The target is a response regulator receiver protein from Sediminispirochaeta, and the sequence used may represent a single domain of it.

Target sequence: MSTILVIDDNDSYRAMLTMFLTEKEFMVIQADNGKSGWKLLHNQKPNLVILDIVMPDQEGIETLIQLRKEYPRLPVIAISGGGKIGPDNYLKLAKAFGADETFEKPVSNTVLLSAIRTLLEP

The starting design is a helical minibinder of 88 residues: NEEDEEDEEEKEEIEELKKLIASIIRLMIRIIDESISSDEKEKKEEYISLFKKYESKVLKGNYDDADEVIEFATPVFKELMKIIKENQ

The predicted pose of the binder on its target:
């Protein structure tokens, strides 16, 4: 059973992703900010991270940088809903820092599941 | 008028993106500062100076649109990440 860490400060969206992924038989751990997400990552060692890039105080991008520094092989799916520069620009920045996949929120459940399964394959 | 509003919105997007990129480089400065031992002070100061130089280049640049800002910044981020990884 693969463990997915979801880091997103939007409570409703994070809960919806958790419900969907749990129904698909993933173990899901949740964080609503970069700091708590970082601690969970160290303690629980998930197999994949879904990360909201647009979080306060650059926490999304900071988390991605630390992930690529310390866990270079851990798959990361970056998602973005908006912000002052729009989701497209945030996702381009996430790609520059090595996100494995990028999606604009809301992401289709089918698209997300396919990406997760591809990234978790050996 | 619509042309003036579109120009102002694009200029605002470029400026916000430049500010975001500058703040990311400052975050990377904190990371490299923490990664290099105080025993290697000259090396640390050289890298911090290099990172600040890139921050200045981004902020001083003239860009026609947001894609140009990202195109300029991407190789910068790759070089700075390489330095950070080399000093873990």
């Amino acid at each position: 059973m693969s463990t997915i860490l979801v880091i997103d400060d939007n409570d409703s969206y994070r809960a919806m992703l958790t419900m969907f992924l749990t129904e698909k038989e993933f173990m899901v751990i949740q964080a609503d900010n970069g700091k708590s997400g970082w601690k969970l990552l160290h303690n629980q060692k998930p197999n994949l991270v879904i990360l909201d890039i647009v979080m306060p105080d650059q926490e999304g991008i900071e988390t991605l940088i630390q992930l690529r520094k310390e866990y270079p092989r851990l798959p990361v799916i970056a998602i973005s809903g908006g912000g002052k520069i729009g989701p497209d620009n945030y996702l381009k920045l996430a790609k520059a820092f090595g996100a494995d996949e990028t999606f604009e929120k809301p992401v289709s459940n089918t698209v997300l599941l396919s990406a997760i399964r591809t990234l978790l394959e050996p | 008028n619509e042309e003036d509003e579109e120009d102002e919105e694009e200029k605002e997007e470029i400026e916000e993106l430049k500010k975001l990129i500058a703040s990311i480089i400052r975050l990377m400065i904190r990371i490299i500062d923490e990664s290099i031992s105080s025993d290697e002070k000259e090396k640390k100061e050289e890298y911090i100076s290099l990172f600040k130089k890139y921050e200045s280049k981004v902020l001083k640049g003239n860009y026609d649109d947001a894609d140009e800002v990202i195109e300029f910044a991407t190789p910068v981020f790759k070089e700075l990440m390489k330095i950070i990884k080399e000093n873990q």

The site on the target comprises the helical residues Ile61, Glu62, Ile65, Gln66, Arg68, Lys69, Asn89, Tyr90, Lys92, Leu93, Ala96 and Phe97, and the loop residues Gln58, Lys84, Ile85 and Gly98. The binder meets it mainly with helices 1 and 3. All structures and outcomes are computed predictions for this interface, not measurements. Each design makes replacements in the template, meaning the best binder so far, and is compared with it.

## Design 1: L27F

The predicted binding call for L27F, in helix 1, is a gain. Leu27 rests against target Glu62, whereas Phe27 also reaches target Ile65 and Gln66. The larger ring probably buries more of this helical surface, outweighing the loss of a hydrogen bond from binder Ser35 to target Lys69. L27F enters the template.

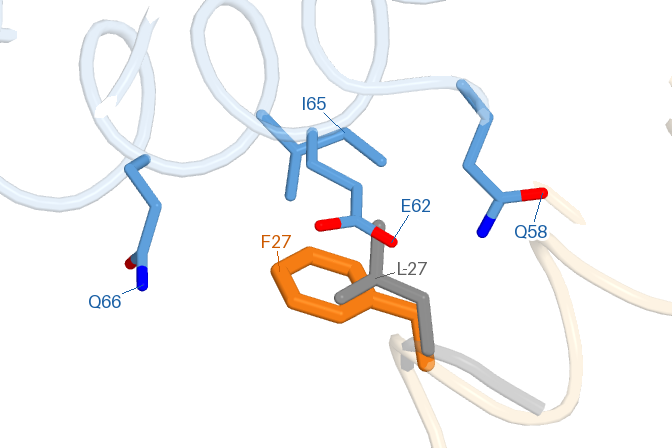
L27F beside target Gln58, Glu62, Ile65 and Gln66, with the old side chain gray, the new one orange and target residues blue. These views use one predicted model apiece and draw its polar contacts as dashes; the text follows the consensus of the predictions, so the two can differ.

## Design 2: D7E and S23G

Grafting D7E and S23G onto helix 1 improves the template's predicted grip. Neither Asp7 nor Glu7 makes a lasting contact with the target. Ser23 hydrogen-bonds to target Gln58 through both side chain and backbone, and Gly23 retains only the backbone bond. The contacts do not explain the gain, and neither replacement can be credited alone. Both are carried forward.

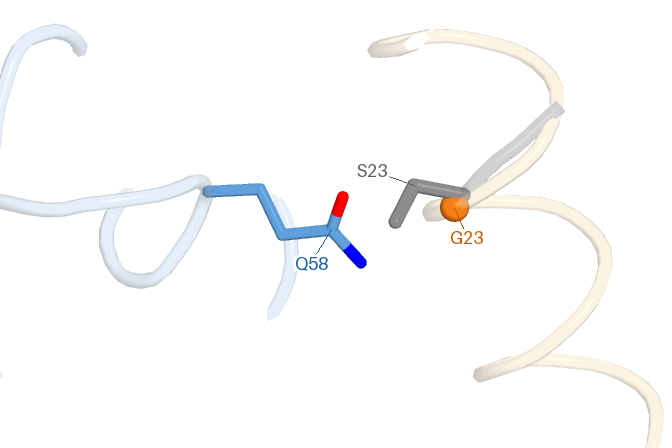
S23G beside target Gln58.

## Design 3: A66F

After A66F, in helix 3, the binder is expected to lose affinity. Ala66 only grazes target Asn89, while Phe66 lies against it. Binder Ile70 shifts from Asn89 toward target Leu93, binder Glu13 loses its hydrogen bond to Asn89, and binder Glu16 leaves target Lys84. A bulky ring may crowd this polar spot. The template keeps Ala66.

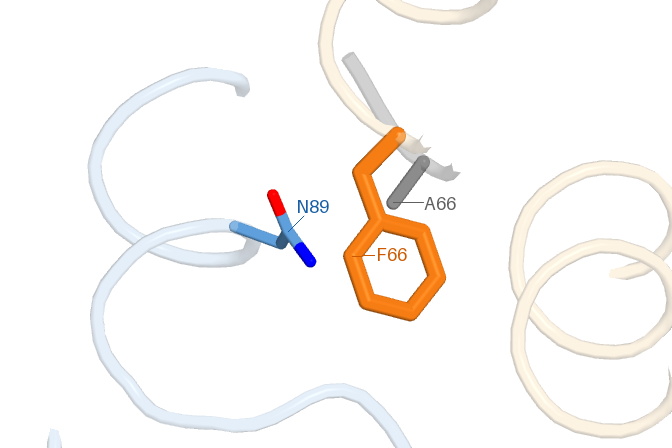
A66F beside target Asn89.

## Design 4: F27A

For F27A, in helix 1, the computed change in binding is a decrease. Ala27 still touches target Glu62 but cannot reach Ile65 or Gln66. Other contacts rearrange: binder Arg30 gains a salt bridge to Glu62, while several hydrophobic contacts with target Leu93 and Phe97 disappear. A methyl group apparently leaves too much of the surface uncovered, and Phe27 stays.

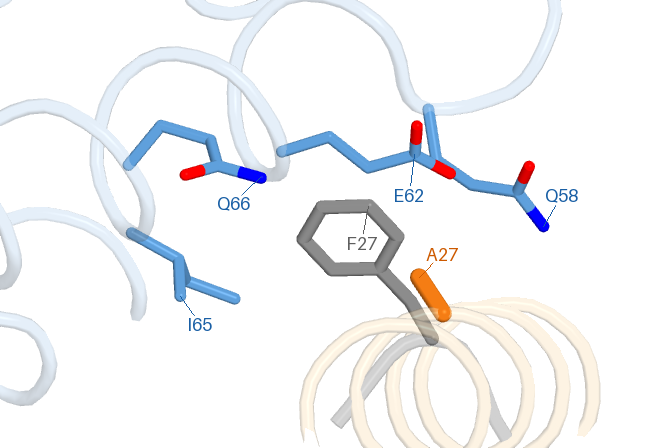
F27A beside target Gln58, Glu62, Ile65 and Gln66.

## Design 5: L20W and A66G

The variant with L20W in helix 1 and A66G in helix 3 is predicted to bind less strongly than the template. Trp20 keeps the leucine's contacts with target Gln58, Tyr90 and Leu93 and adds Ile61 and Ile85. Gly66, like alanine, only brushes target Asn89. Hydrogen bonds from binder Glu13 to Asn89 and from binder Gly23 to Gln58 are lost. The indole may be too large, or glycine may weaken the helix; the pair does not distinguish these explanations. Neither is kept.

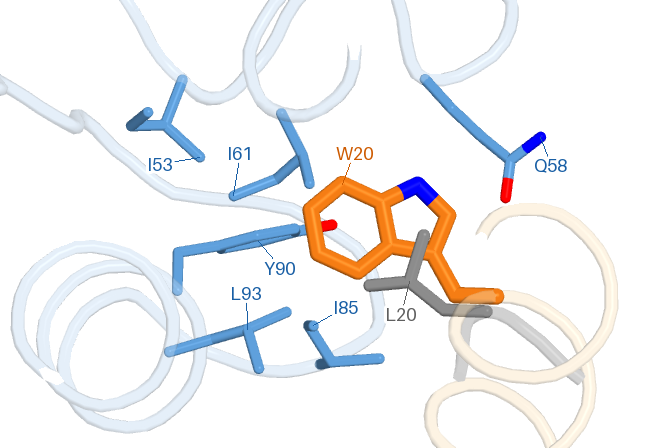
L20W beside target Ile53, Gln58, Ile61, Ile85, Tyr90 and Leu93.

## Design 6: L20A and F77Q

The computed call for L20A in helix 1 with F77Q in helix 3 is a loss. Ala20 gives up target Tyr90 and Leu93 and scarcely reaches Gln58. Gln77 keeps the phenylalanine's contact with target Phe97 but loses Leu93, and binder Met81 parts from target Ile65 and Phe97. Together the replacements strip nonpolar surface from a hydrophobic patch, the likely cause. Both are discarded.

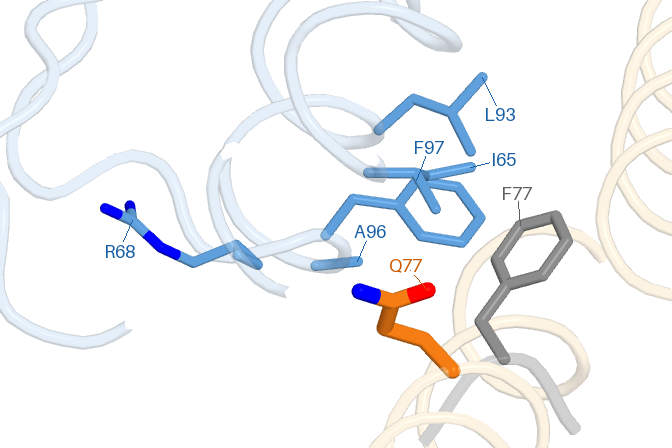
F77Q beside target Ile65, Arg68, Leu93, Ala96 and Phe97.

## Design 7: L17G

Introducing L17G into helix 1 leaves the modelled grip about the same. Leu17 sits against target Ile85, which Gly17 hardly reaches. Binder Ile70 gains contact with Ile85 and target Leu93, while binder Asp67 trades its salt bridge with target Lys92 for a hydrogen bond to Asn89. These adjustments may offset the missing side chain. The template retains Leu17.

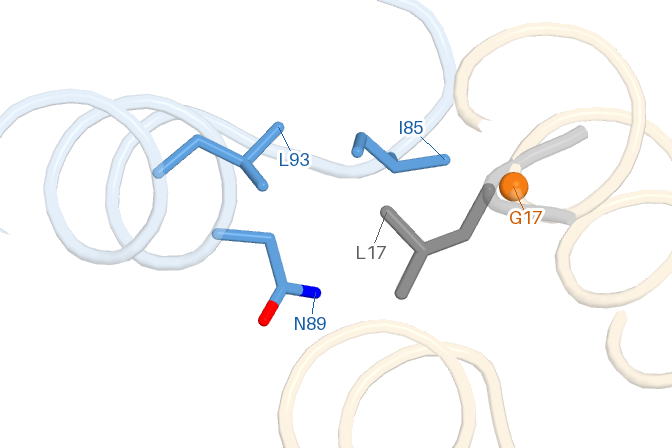
L17G beside target Ile85, Asn89 and Leu93.

## Design 8: M28W and M81W

After M28W in helix 1 and M81W in helix 3, predicted affinity falls far below the template's. Both methionines lie against target Ile65 and Phe97. With the tryptophans, the binder cannot be placed reliably, so no new contacts can be described. Rigid indoles may not fit where flexible chains share a surface, although either alone could be responsible. Both methionines remain.

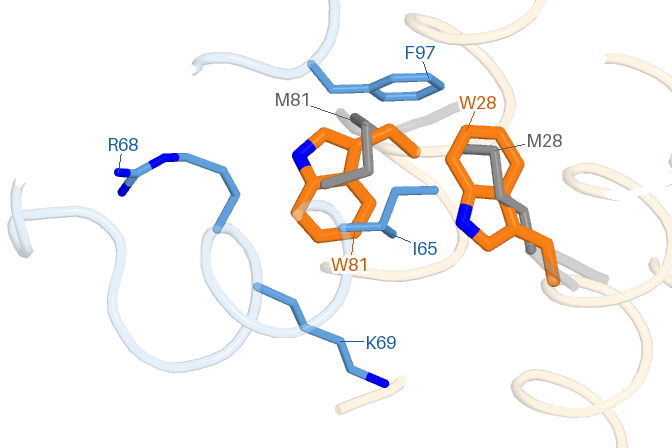
M28W and M81W beside target Ile65, Arg68, Lys69 and Phe97.

## Design 9: E16R and F27N

For E16R with F27N, both in helix 1, the predicted change in binding is a large decrease. Arg16 keeps the glutamate's contact with target Lys84 and adds a hydrogen bond to its backbone. Asn27 touches target Glu62 but not Ile65 or Gln66, and the binder shifts position. Losing the ring plausibly contributes, as with F27A, but placing a positive charge beside Lys84 may also matter. Neither is adopted.

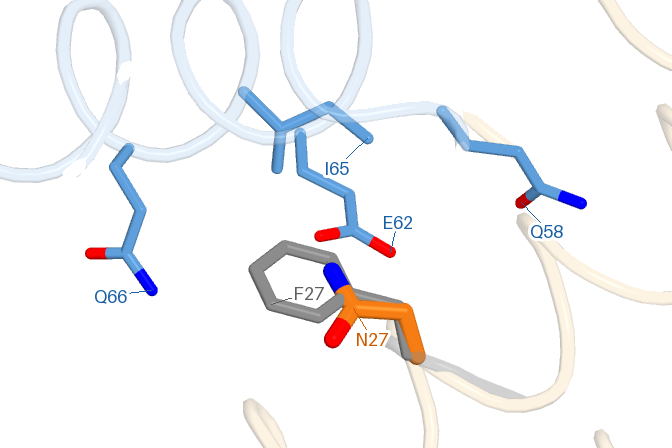
F27N beside target Gln58, Glu62, Ile65 and Gln66.

## Design 10: F27K

The F27K variant, altered in helix 1, is expected to bind far less strongly than the template. Lys27 forms a salt bridge with target Glu62, hydrogen-bonds to the backbone of target Asp57 and touches Gln58. It abandons target Ile65 and Gln66, however, and binder Gly23 loses its bond to Gln58. Nonpolar coverage appears to be worth more here than charge pairing. Phe27 is retained.

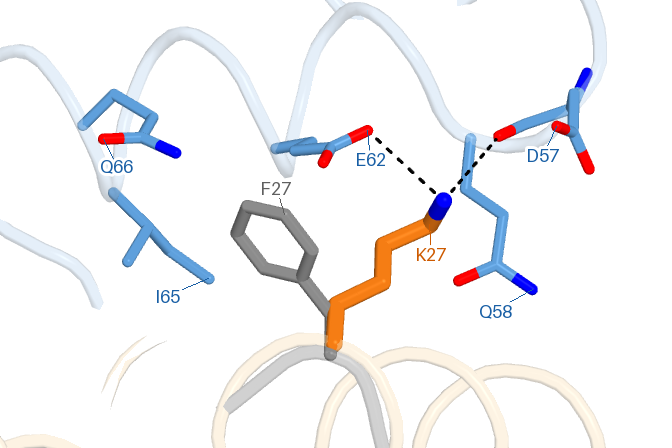
F27K beside target Asp57, Gln58, Glu62, Ile65 and Gln66.

## Design 11: S56D and A66F

The predicted call for S56D in helix 2 with A66F in helix 3 is a large loss. Position 56 has no persistent target contact as either residue. Phe66 again presses against target Asn89, and binder Glu13 and Ile70 lose their contacts with that residue. The drop exceeds that for A66F alone, a difference the contacts do not explain. The template is unchanged.

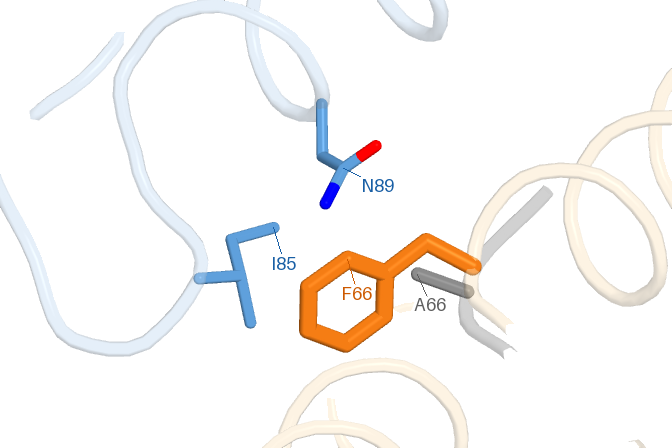
A66F beside target Ile85 and Asn89.

## Design 12: E13I

Grafting E13I onto helix 1 tightens the predicted grip. Glu13 hydrogen-bonds to target Asn89, whereas Ile13 lies against target Ile85. The hydrophobic contacts also redistribute: binder Ile70, Ala73 and Phe77 gain target Leu93, Phe97 and Ile65, respectively, while binder Leu20 and Phe77 leave Leu93 and binder Met81 leaves Ile65. Pairing nonpolar side chains probably yields more than a hydrogen bond for which water competes. E13I joins the template.

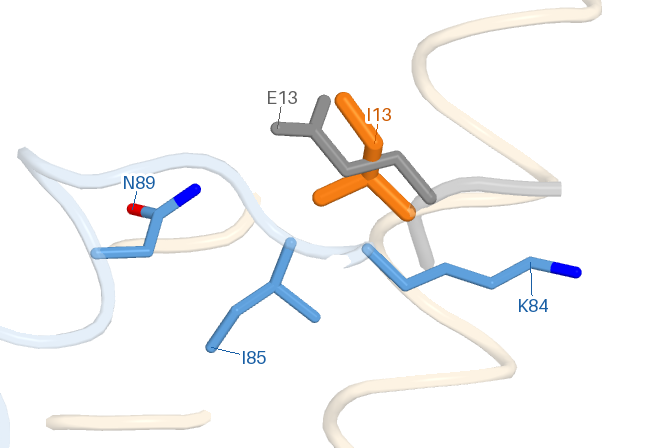
E13I beside target Lys84, Ile85 and Asn89.

## Design 13: A66F

After A66F in helix 3 of the updated template, the binder shows a large loss in computed affinity. Phe66 once more turns a glancing contact with target Asn89 into a close one. Binder Ile21, Ala73 and Phe77 lose target Leu93, Phe97 and Ile65, respectively, despite some new contacts elsewhere along the binder. With Glu13 already gone, disruption of its hydrogen bond cannot be the general explanation, and poor accommodation of the ring seems more likely. Ala66 stays.

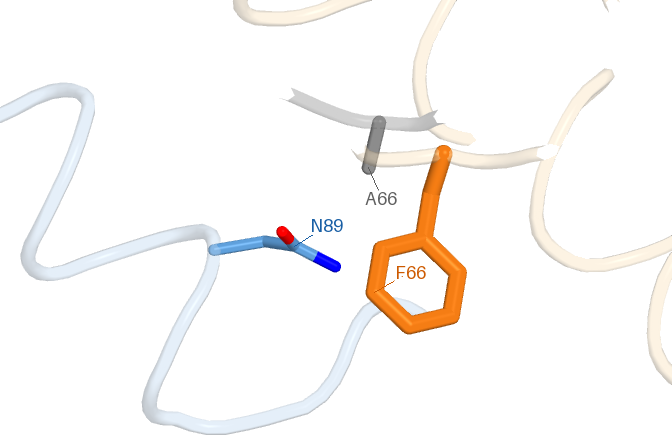
A66F beside target Asn89.

## Design 14: I21V

For I21V, in helix 1, essentially no change in binding is predicted. The shorter valine almost loses the isoleucine's contact with target Leu93, but binder Leu20 regains contact with that residue. The neighbor may therefore compensate. The template keeps Ile21.

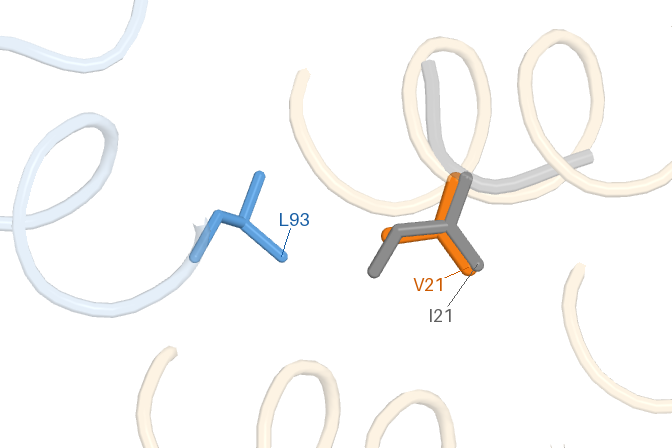
I21V beside target Leu93.

## Design 15: I36V and V69I

The variant with I36V in a loop and V69I in helix 3 is predicted to bind less strongly than the template. Neither position consistently touches the target, before or after. Binder Ala73 loses target Phe97, while binder Leu20 gains target Leu93. An indirect effect on the binder's own packing is possible, but the contacts offer no clear cause. Neither replacement is kept.

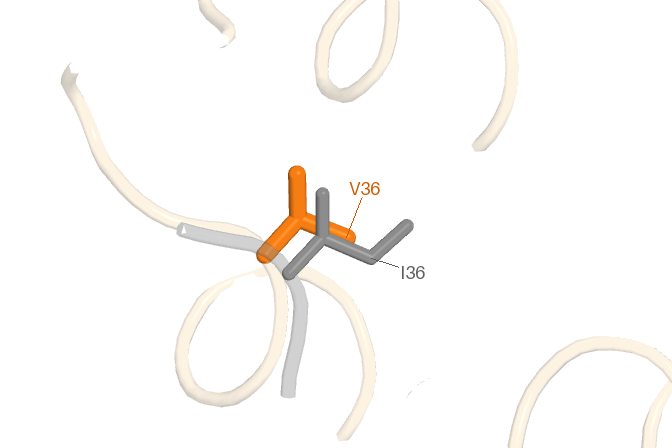
I36V, with no target residue close enough to be drawn.

## Design 16: I84T

The computed call for I84T, in helix 3, is no appreciable change. Thr84 rests against target Lys69 as the isoleucine does, and binder Met81 gains contact with the same lysine. Threonine preserves the branched shape, which may suffice beside a charged side chain. The template retains Ile84.

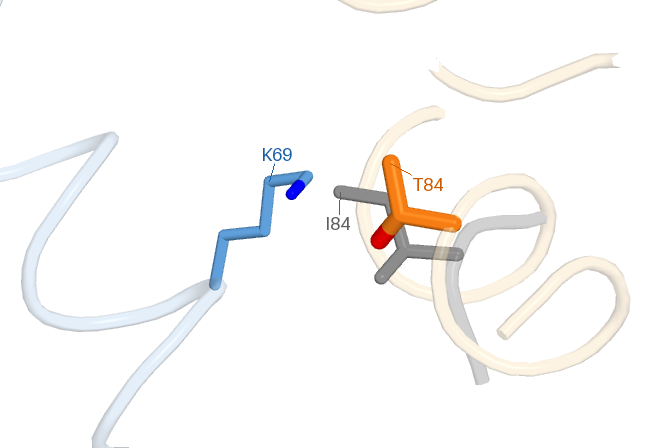
I84T beside target Lys69.

## Final design

The best overall is design 12, which carries D7E, E13I, S23G and L27F. It is predicted to bind far better than the starting design, and its interface is modelled with confidence.

Final sequence: NEEDEEEEEEKEIIEELKKLIAGIIRFMIRIIDESISSDEKEKKEEYISLFKKYESKVLKGNYDDADEVIEFATPVFKELMKIIKENQ

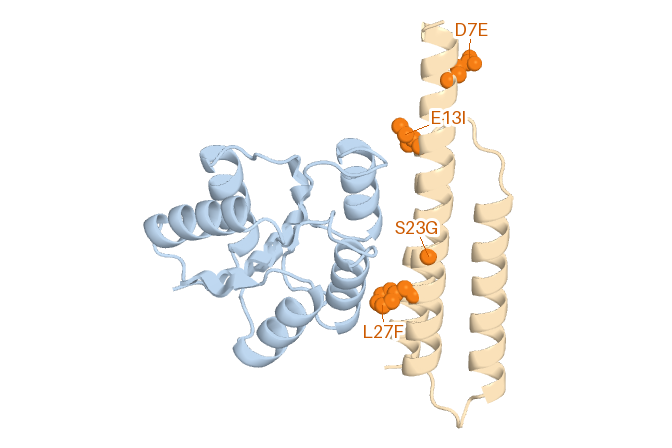
The final complex, with the target pale blue, the binder pale orange and side chains that differ from the start shown as orange spheres.

## What the predictions favor

The predictions favor nonpolar coverage of the target's Ile61, Ile65, Ile85, Leu93 and Phe97. The clearest preferences are phenylalanine at binder position 27, spanning target Glu62, Ile65 and Gln66, and isoleucine rather than glutamate at position 13, against target Ile85. Binder Ile24, Met28, Ile70, Ala73 and Phe77 supply much of the remaining hydrophobic surface. Around it, binder Arg30 and Asp67 form salt bridges with target Glu62 and Lys92, and the backbone of binder Gly23 bonds to target Gln58, although the value of these polar contacts is not isolated. Binder positions 17, 21 and 84 each tolerate a smaller residue.

The predictions disfavor small or charged side chains at binder position 27, even one that forms a salt bridge, and phenylalanine at position 66, where alanine fares better beside target Asn89. Among paired replacements, they disfavor tryptophans at 28 and 81 and the removal of nonpolar bulk at 20 and 77. Added bulk is thus favored only where the target appears to have room for it.